# Designing a minibinder for a bacterial Rid family detoxifying hydrolase

Target sequence: MKEIMHSTYAHTPVGPYSLAVKAGSLIFMSGQIAPAATGANLYEAQTRAILNTIQSILHSWQLTMDNILKATIFLTDMNQFSVVNDVYASFFPTTPPARSCVEVSSLPKDSKVEIEVIVTAE

Starting binder sequence: GFTVYVFIKQDGREYFVMIQSEEDDPDDLDSWKAIVSVDNKFIGEYDKDELEEEFGEDIMEEAIDEALAYLKR

Backbone model:
Amino acid sequence: MKEIMHSTYAHTPVGPYSLAVKAGSLIFMSGQIAPAATGANLYEAQTRAILNTIQSILHSWQLTMDNILKATIFLTDMNQFSVVNDVYASFFPTTPPARSCVEVSSLPKDSKVEIEVIVTAE
Amino acid sequence: GFTVYVFIKQDGREYFVMIQSEEDDPDDLDSWKAIVSVDNKFIGEYDKDELEEEFGEDIMEEAIDEALAYLKR
């Protein structure tokens, strides 16, 4: 019933987690971070890198951003929400997914942003 | 291994180039693969020669130069 999903565009997990797990038509992707992304505003750069990475992973499964049902955004500074939101909006020009956005104290590898998605394979 | 993200603006287009390798040596360019999006649209996966052939020498050189600068800092 549970299927472990893999993608050549994602790093092999280095801990007790899978890139994504599929059950029925639903795919639950682990939260994505991009600590190596650089730029004048790290919230902008990391959000852009994360969403492009998610798009690439979905493409390897013959899916698109339109298959995302729910996105959860974690950021370390809510004052940066508008920057994150402007980048995010550019990846969902038509039917955006359900969304939560929360501020957290810290993220792995000193990341500023992490995004997890739930996807439909249909 | 490593992953590096390069953002390039050229001729009114925005390139996102994600460079990945399973090898630790950043100078082993034959082990690199580049996953490219243009204007937030996924395009494809390329090795170094394919990246140059598809997008031109300027894009390929900037992507490599920026990735190496990051990896060697």

All structures and binding effects described here are computed predictions, not experimental findings.

## 1. F16A

What happens when F16A trims a ring from strand 2 of the starting binder, our first template? The mutant underperforms in silico and is set aside. Phe16 rests against target Ala49 and Asn52, whereas alanine only grazes Asn52, probably leaving that part of the helix uncovered.

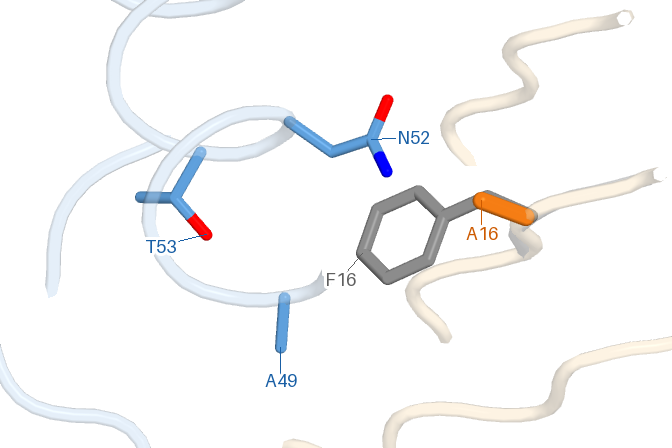
F16A near target Ala49, Asn52 and Thr53, with the old side chain gray, the new one orange and target residues blue. Each close-up shows one of several predicted models, with close polar atoms joined by dashes; the description keeps to bonds found in a majority of the models.

## 2. I35Y

Can strand 3 take an aromatic ring, as in I35Y? Predicted binding is sharply reduced, so isoleucine stays. Ile35 lies against target Tyr9, but the mutant cannot be placed reliably on the target. The larger side chain may crowd a snug site.

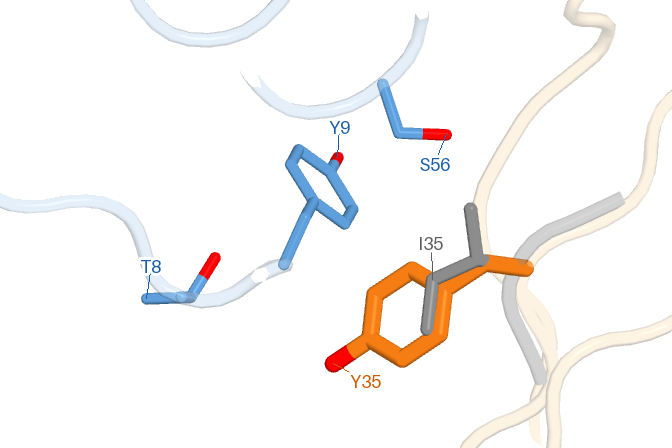
I35Y with target Thr8, Tyr9 and Ser56.

## 3. S37G

How does S37G, also on strand 3, fare? Predicted binding is essentially unchanged, and the template keeps serine. Glycine gives up the hydrogen bond to target Asn52, while the backbone of binder Phe42 gains one to target Gln55. Either the serine bond adds little or the new one compensates.

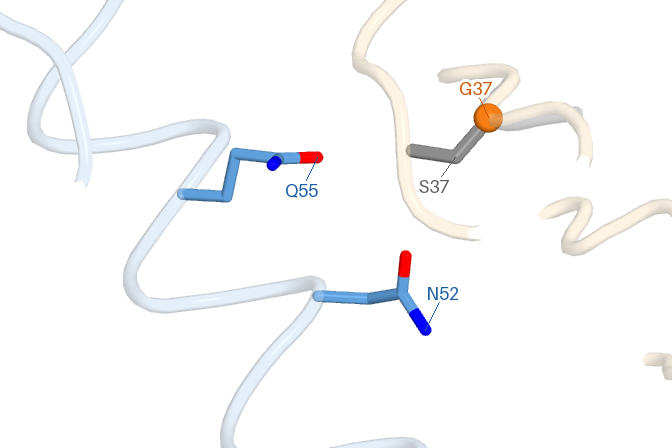
S37G with target Asn52 and Gln55.

## 4. T3L and F42N

What if T3L on strand 1 is paired with F42N on strand 4? The calculation strongly disfavors the pair, and neither is kept. In the template, Thr3 touches and hydrogen-bonds to target His11, while Phe42 nestles among target Tyr9, Gln55, Ser56 and His59. The mutant's placement is uncertain. Losing the hydroxyl, the ring or both could be responsible.

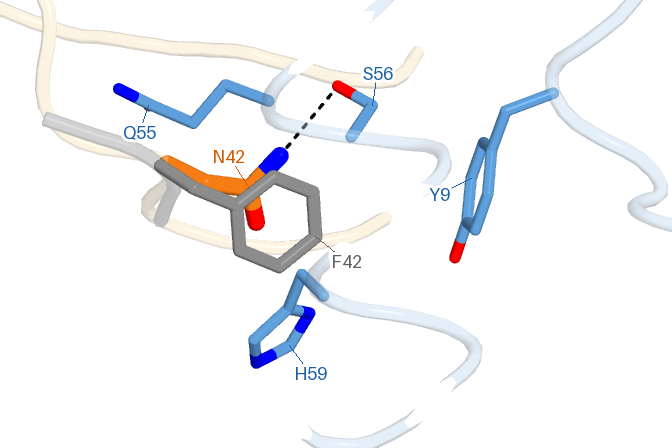
F42N with target Tyr9, Gln55, Ser56 and His59.

## 5. Y5L

Can leucine stand in for tyrosine on strand 1, as in Y5L? The substitution is predicted to diminish binding greatly and is discarded. Tyr5 spans target Ala34, Ala36, Ala37 and Ala49, a surface of small side chains that suits a broad ring. Leucine just brushes Ala49.

Farther away, binder Gln20 shifts its hydrogen bond from the backbone of target Tyr9 to that of Thr8. Binder Lys33 loses its own bond to Thr8, and Phe42 leaves Tyr9. The ring thus seems to help seat the whole binder.

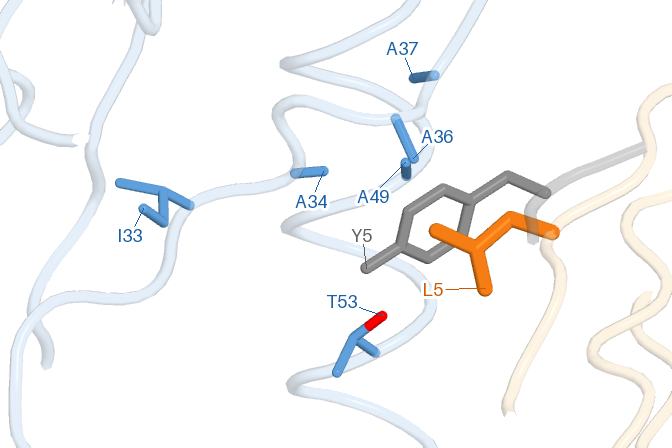
Y5L with target Ile33, Ala34, Ala36, Ala37, Ala49 and Thr53.

## 6. Y70V

What does Y70V do on helix 2? The mutant performs about as well as the template in silico and does not replace it. Tyr70 leans on target Ala36 and Thr38, while valine makes no lasting contact. Although this ring touches the same loop as binder Tyr5, it appears dispensable.

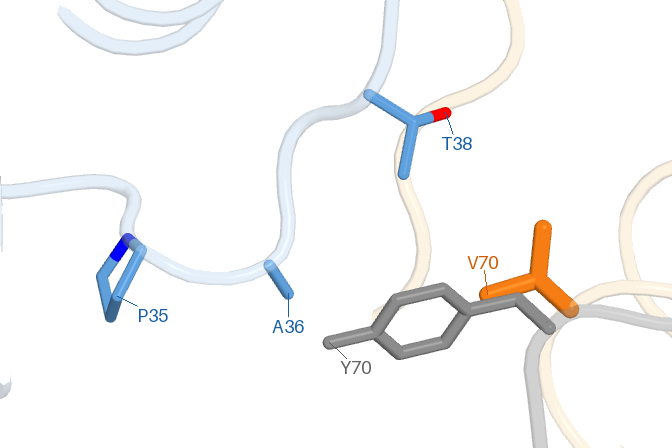
Y70V with target Pro35, Ala36 and Thr38.

## 7. E14W and F42K

How do E14W on strand 2 and F42K on strand 4 work together? Predicted binding falls steeply, and both are dropped. Tryptophan cannot reproduce Glu14's salt bridge to target Arg48, and lysine puts a flexible, charged chain where Phe42 meets target Tyr9 and the neighboring helix. No dependable arrangement emerges. Removing the ring is a feature shared with mutant 4, but neither mutant isolates its effect.

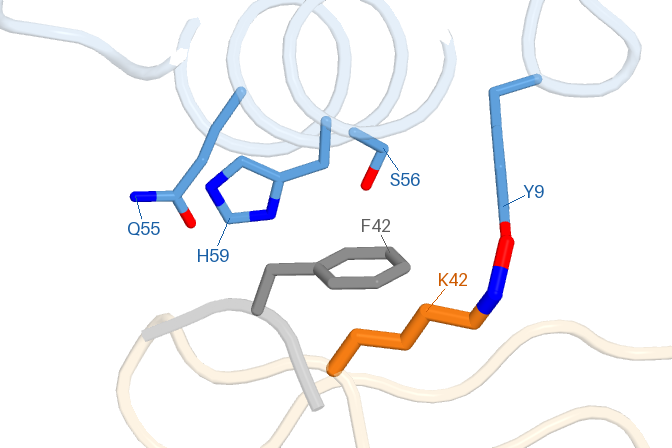
F42K with target Tyr9, Gln55, Ser56 and His59.

## 8. Q20L

What comes of making strand 2 more hydrophobic with Q20L? Predicted binding is improved, and this mutant becomes the template. Gln20 touches target Tyr9 and hydrogen-bonds to its backbone. Leucine forfeits that bond but lies against both Tyr9 and His11, and the backbone of binder Phe2 gains a hydrogen bond to His11. Nonpolar contact with these rings, together with the new bond, plausibly outweighs the loss.

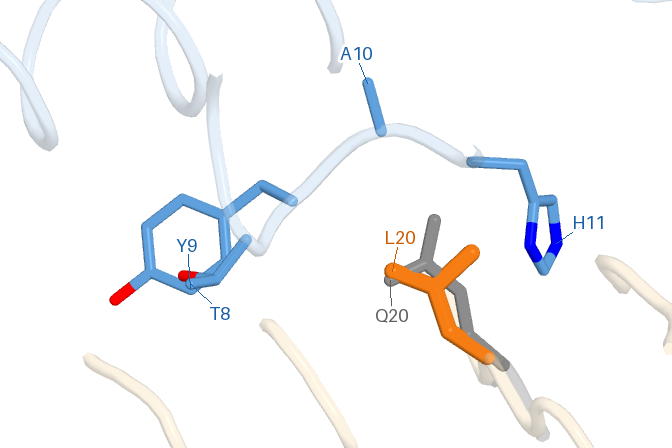
Q20L with target Thr8, Tyr9, Ala10 and His11.

## 9. I35F

Does I35F, a ring without tyrosine's hydroxyl, suit strand 3? It underperforms badly in silico, so Ile35 remains. Where isoleucine sits against target Tyr9, phenylalanine leaves the complex poorly defined. Since both aromatic replacements fare this way, bulk or shape is a likelier cause than the hydroxyl.

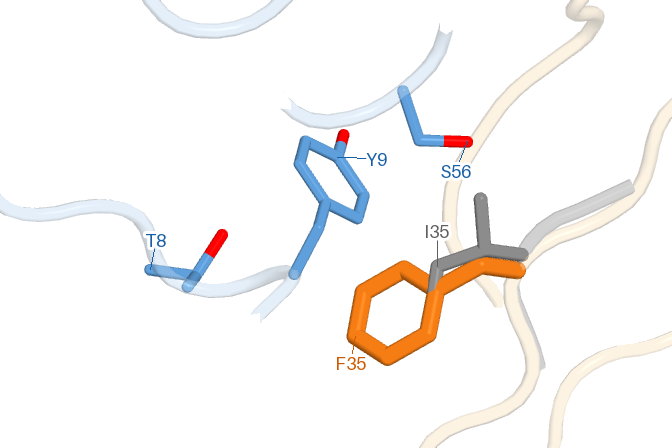
I35F with target Thr8, Tyr9 and Ser56.

## 10. L20P

What about proline on strand 2, through L20P? The calculation heavily disfavors it, and leucine is retained. Leu20's contacts with target Tyr9 and His11 vanish. So do the hydrogen bonds from binder Phe2 to target His11 and from binder Lys33 to target Thr8, and binder Met18 parts from target Thr53. Proline lacks a backbone NH and restricts the chain, so it probably distorts the sheet.

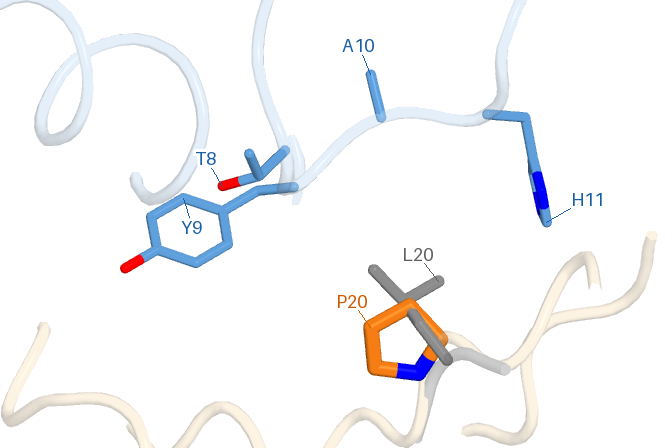
L20P with target Thr8, Tyr9, Ala10 and His11.

## 11. E45L

Is leucine suited to strand 4, as in E45L? Predicted binding is reduced, and the template stands. Glu45 both touches and hydrogen-bonds to target Tyr9, whereas leucine only touches it. This position seems to need a polar partner for the tyrosine.

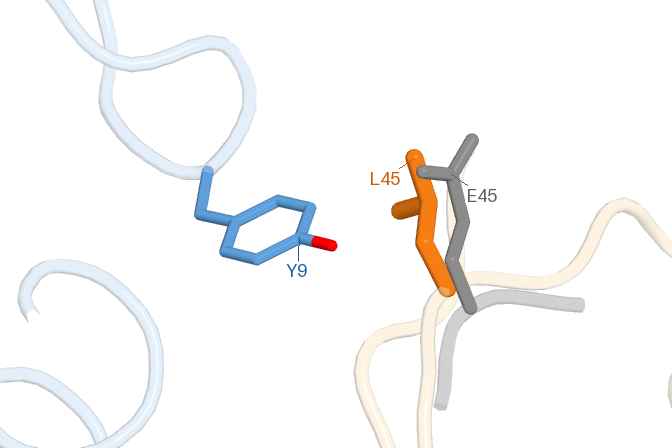
E45L with target Tyr9.

## 12. F2I and A34F

What follows from combining F2I on strand 1 with A34F on strand 3? The mutant outperforms the template in silico and takes its place. Ile2 keeps the backbone hydrogen bond that Phe2 makes to target His11, and binder residue 34 has no persistent target contact in either form. These contacts do not explain the gain, and neither substitution can be credited alone.

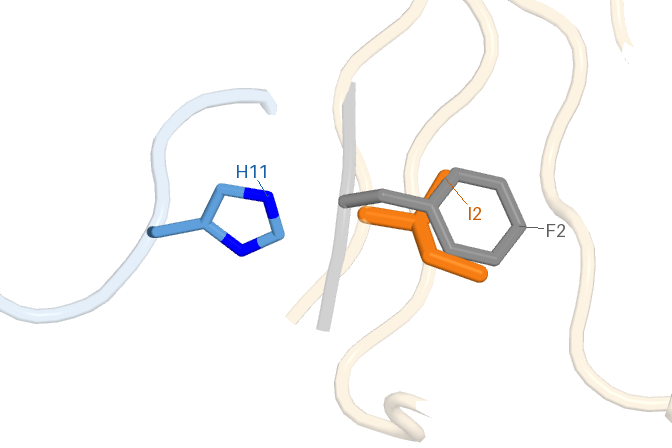
F2I with target His11.

## 13. M18R and F42Y

What is the effect of adding polar groups with M18R on strand 2 and F42Y on strand 4? Together they are predicted to diminish binding severely, and neither is adopted. Like Met18, arginine touches target Thr53, but it adds hydrogen bonds to Thr53, Ser56 and the Tyr9 backbone. Tyr42 keeps Phe42's neighbors and adds bonds to target Tyr9 and, through its own backbone, Gln55.

Meanwhile, binder Phe16 reaches target Arg48, binder Glu14 loses its salt bridge to that residue, and binder Phe7 leaves target Ala49. Stripping water from the new polar groups may cost more than their bonds repay, though either substitution could be responsible.

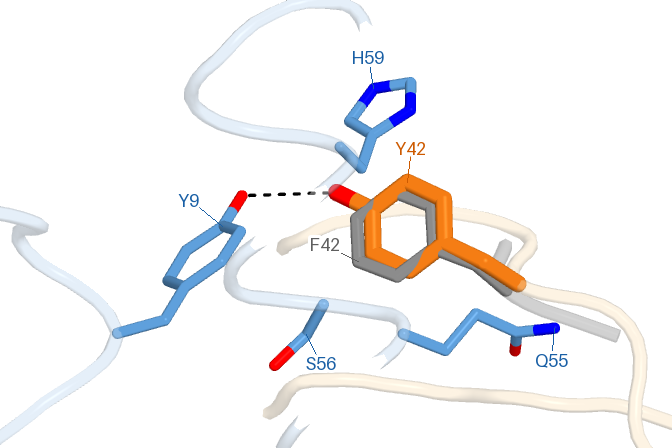
F42Y with target Tyr9, Gln55, Ser56 and His59.

## 14. K33A

How does the binder respond when K33A shortens a side chain on strand 3? Predicted binding weakens, so lysine stays. In this template, Lys33 hydrogen-bonds to the backbone of target Thr8 and lies along Tyr9, and alanine does neither. Binder Met18 picks up contact with Tyr9, but binder Ile2, Leu20 and Glu22 all lose hold of target His11. The lysine may steady this entire loop against the sheet.

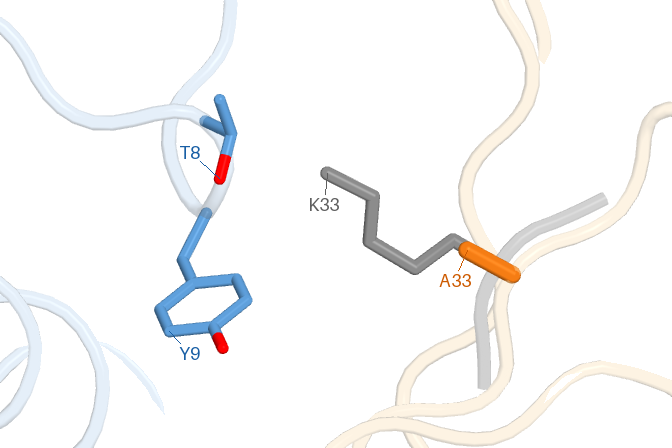
K33A with target Thr8 and Tyr9.

## 15. E45D

Does the length of the acid on strand 4 matter, as E45D tests? The substitution is predicted to boost binding and joins the template. Like glutamate, aspartate touches and hydrogen-bonds to target Tyr9, while binder Glu14 loses its salt bridge to target Arg48. The contacts offer no clear reason for the gain, though a shorter chain may give up less flexibility in forming the same bond.

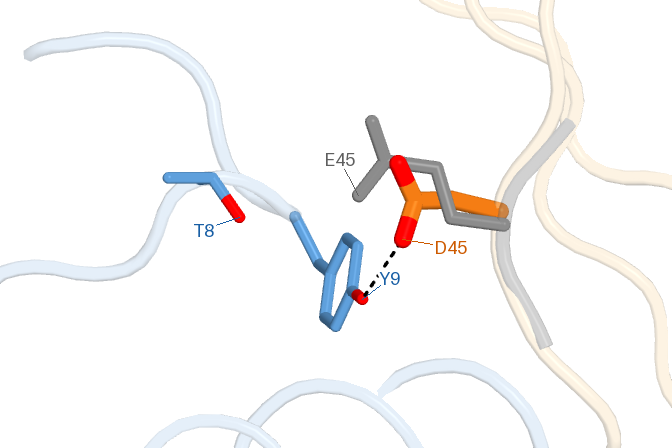
E45D with target Thr8 and Tyr9.

## 16. D45N

And if D45N swaps that acid for an amide of similar size? The calculation disfavors it, and aspartate is kept. Asn45 still touches target Tyr9 but loses the hydrogen bond, and binder Lys33 slips off that ring. The salt bridge between binder Glu14 and target Arg48 returns without making up the difference. Together with E45L, this suggests that a carboxylate, a strong hydrogen-bond acceptor, is the useful feature.

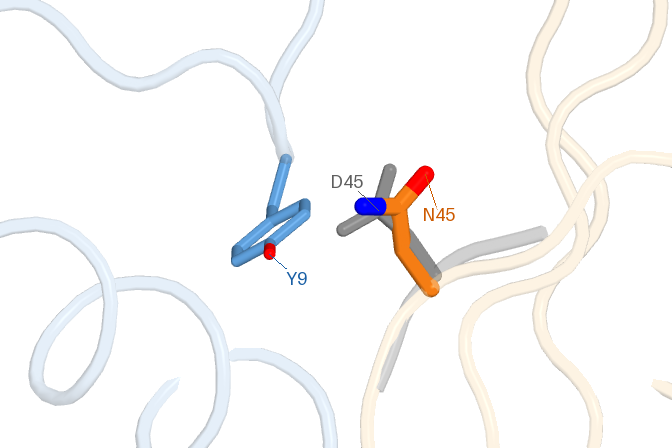
D45N with target Tyr9.

## The resulting design

The best design is mutant 15, carrying F2I, Q20L, A34F and E45D. It far outperforms the starting binder in silico, and its interface is predicted with confidence.

Final binder sequence: GITVYVFIKQDGREYFVMILSEEDDPDDLDSWKFIVSVDNKFIGDYDKDELEEEFGEDIMEEAIDEALAYLKR

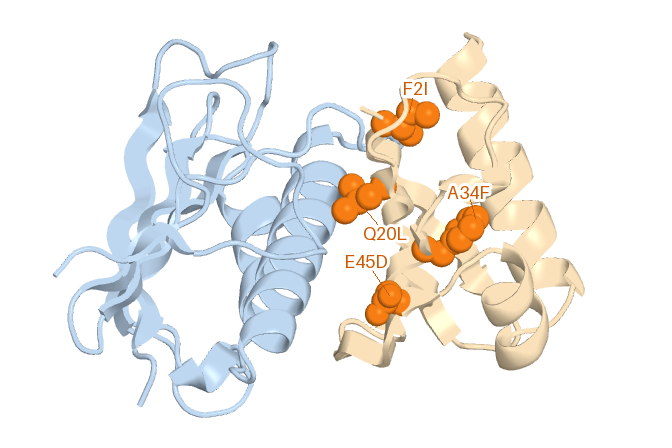
The final complex, with the target pale blue, the binder pale orange and side chains that differ from the start as orange spheres.

## What the predictions favor

Around the target loop from Thr8 to His11, the predictions favor a binder with leucine at 20, isoleucine at 35, lysine at 33 and an acid at 45, preferably aspartate. Across the target's alanine-rich patch and adjoining helix, they favor the broad rings of binder Tyr5 and Phe16. Binder Phe42 is worth retaining, although it is only ever changed alongside another residue. Binder Ile2 and Phe34 are supported only as a pair.

Binder Ser37 and Tyr70 appear tolerant of smaller residues, and the final design does without the salt bridge to target Arg48. The calculations argue against aromatic rings at binder position 35, proline at 20, uncharged replacements at 45, shrinking 5, 16 or 33, and combining arginine at 18 with tyrosine at 42, despite that pair's extra hydrogen bonds.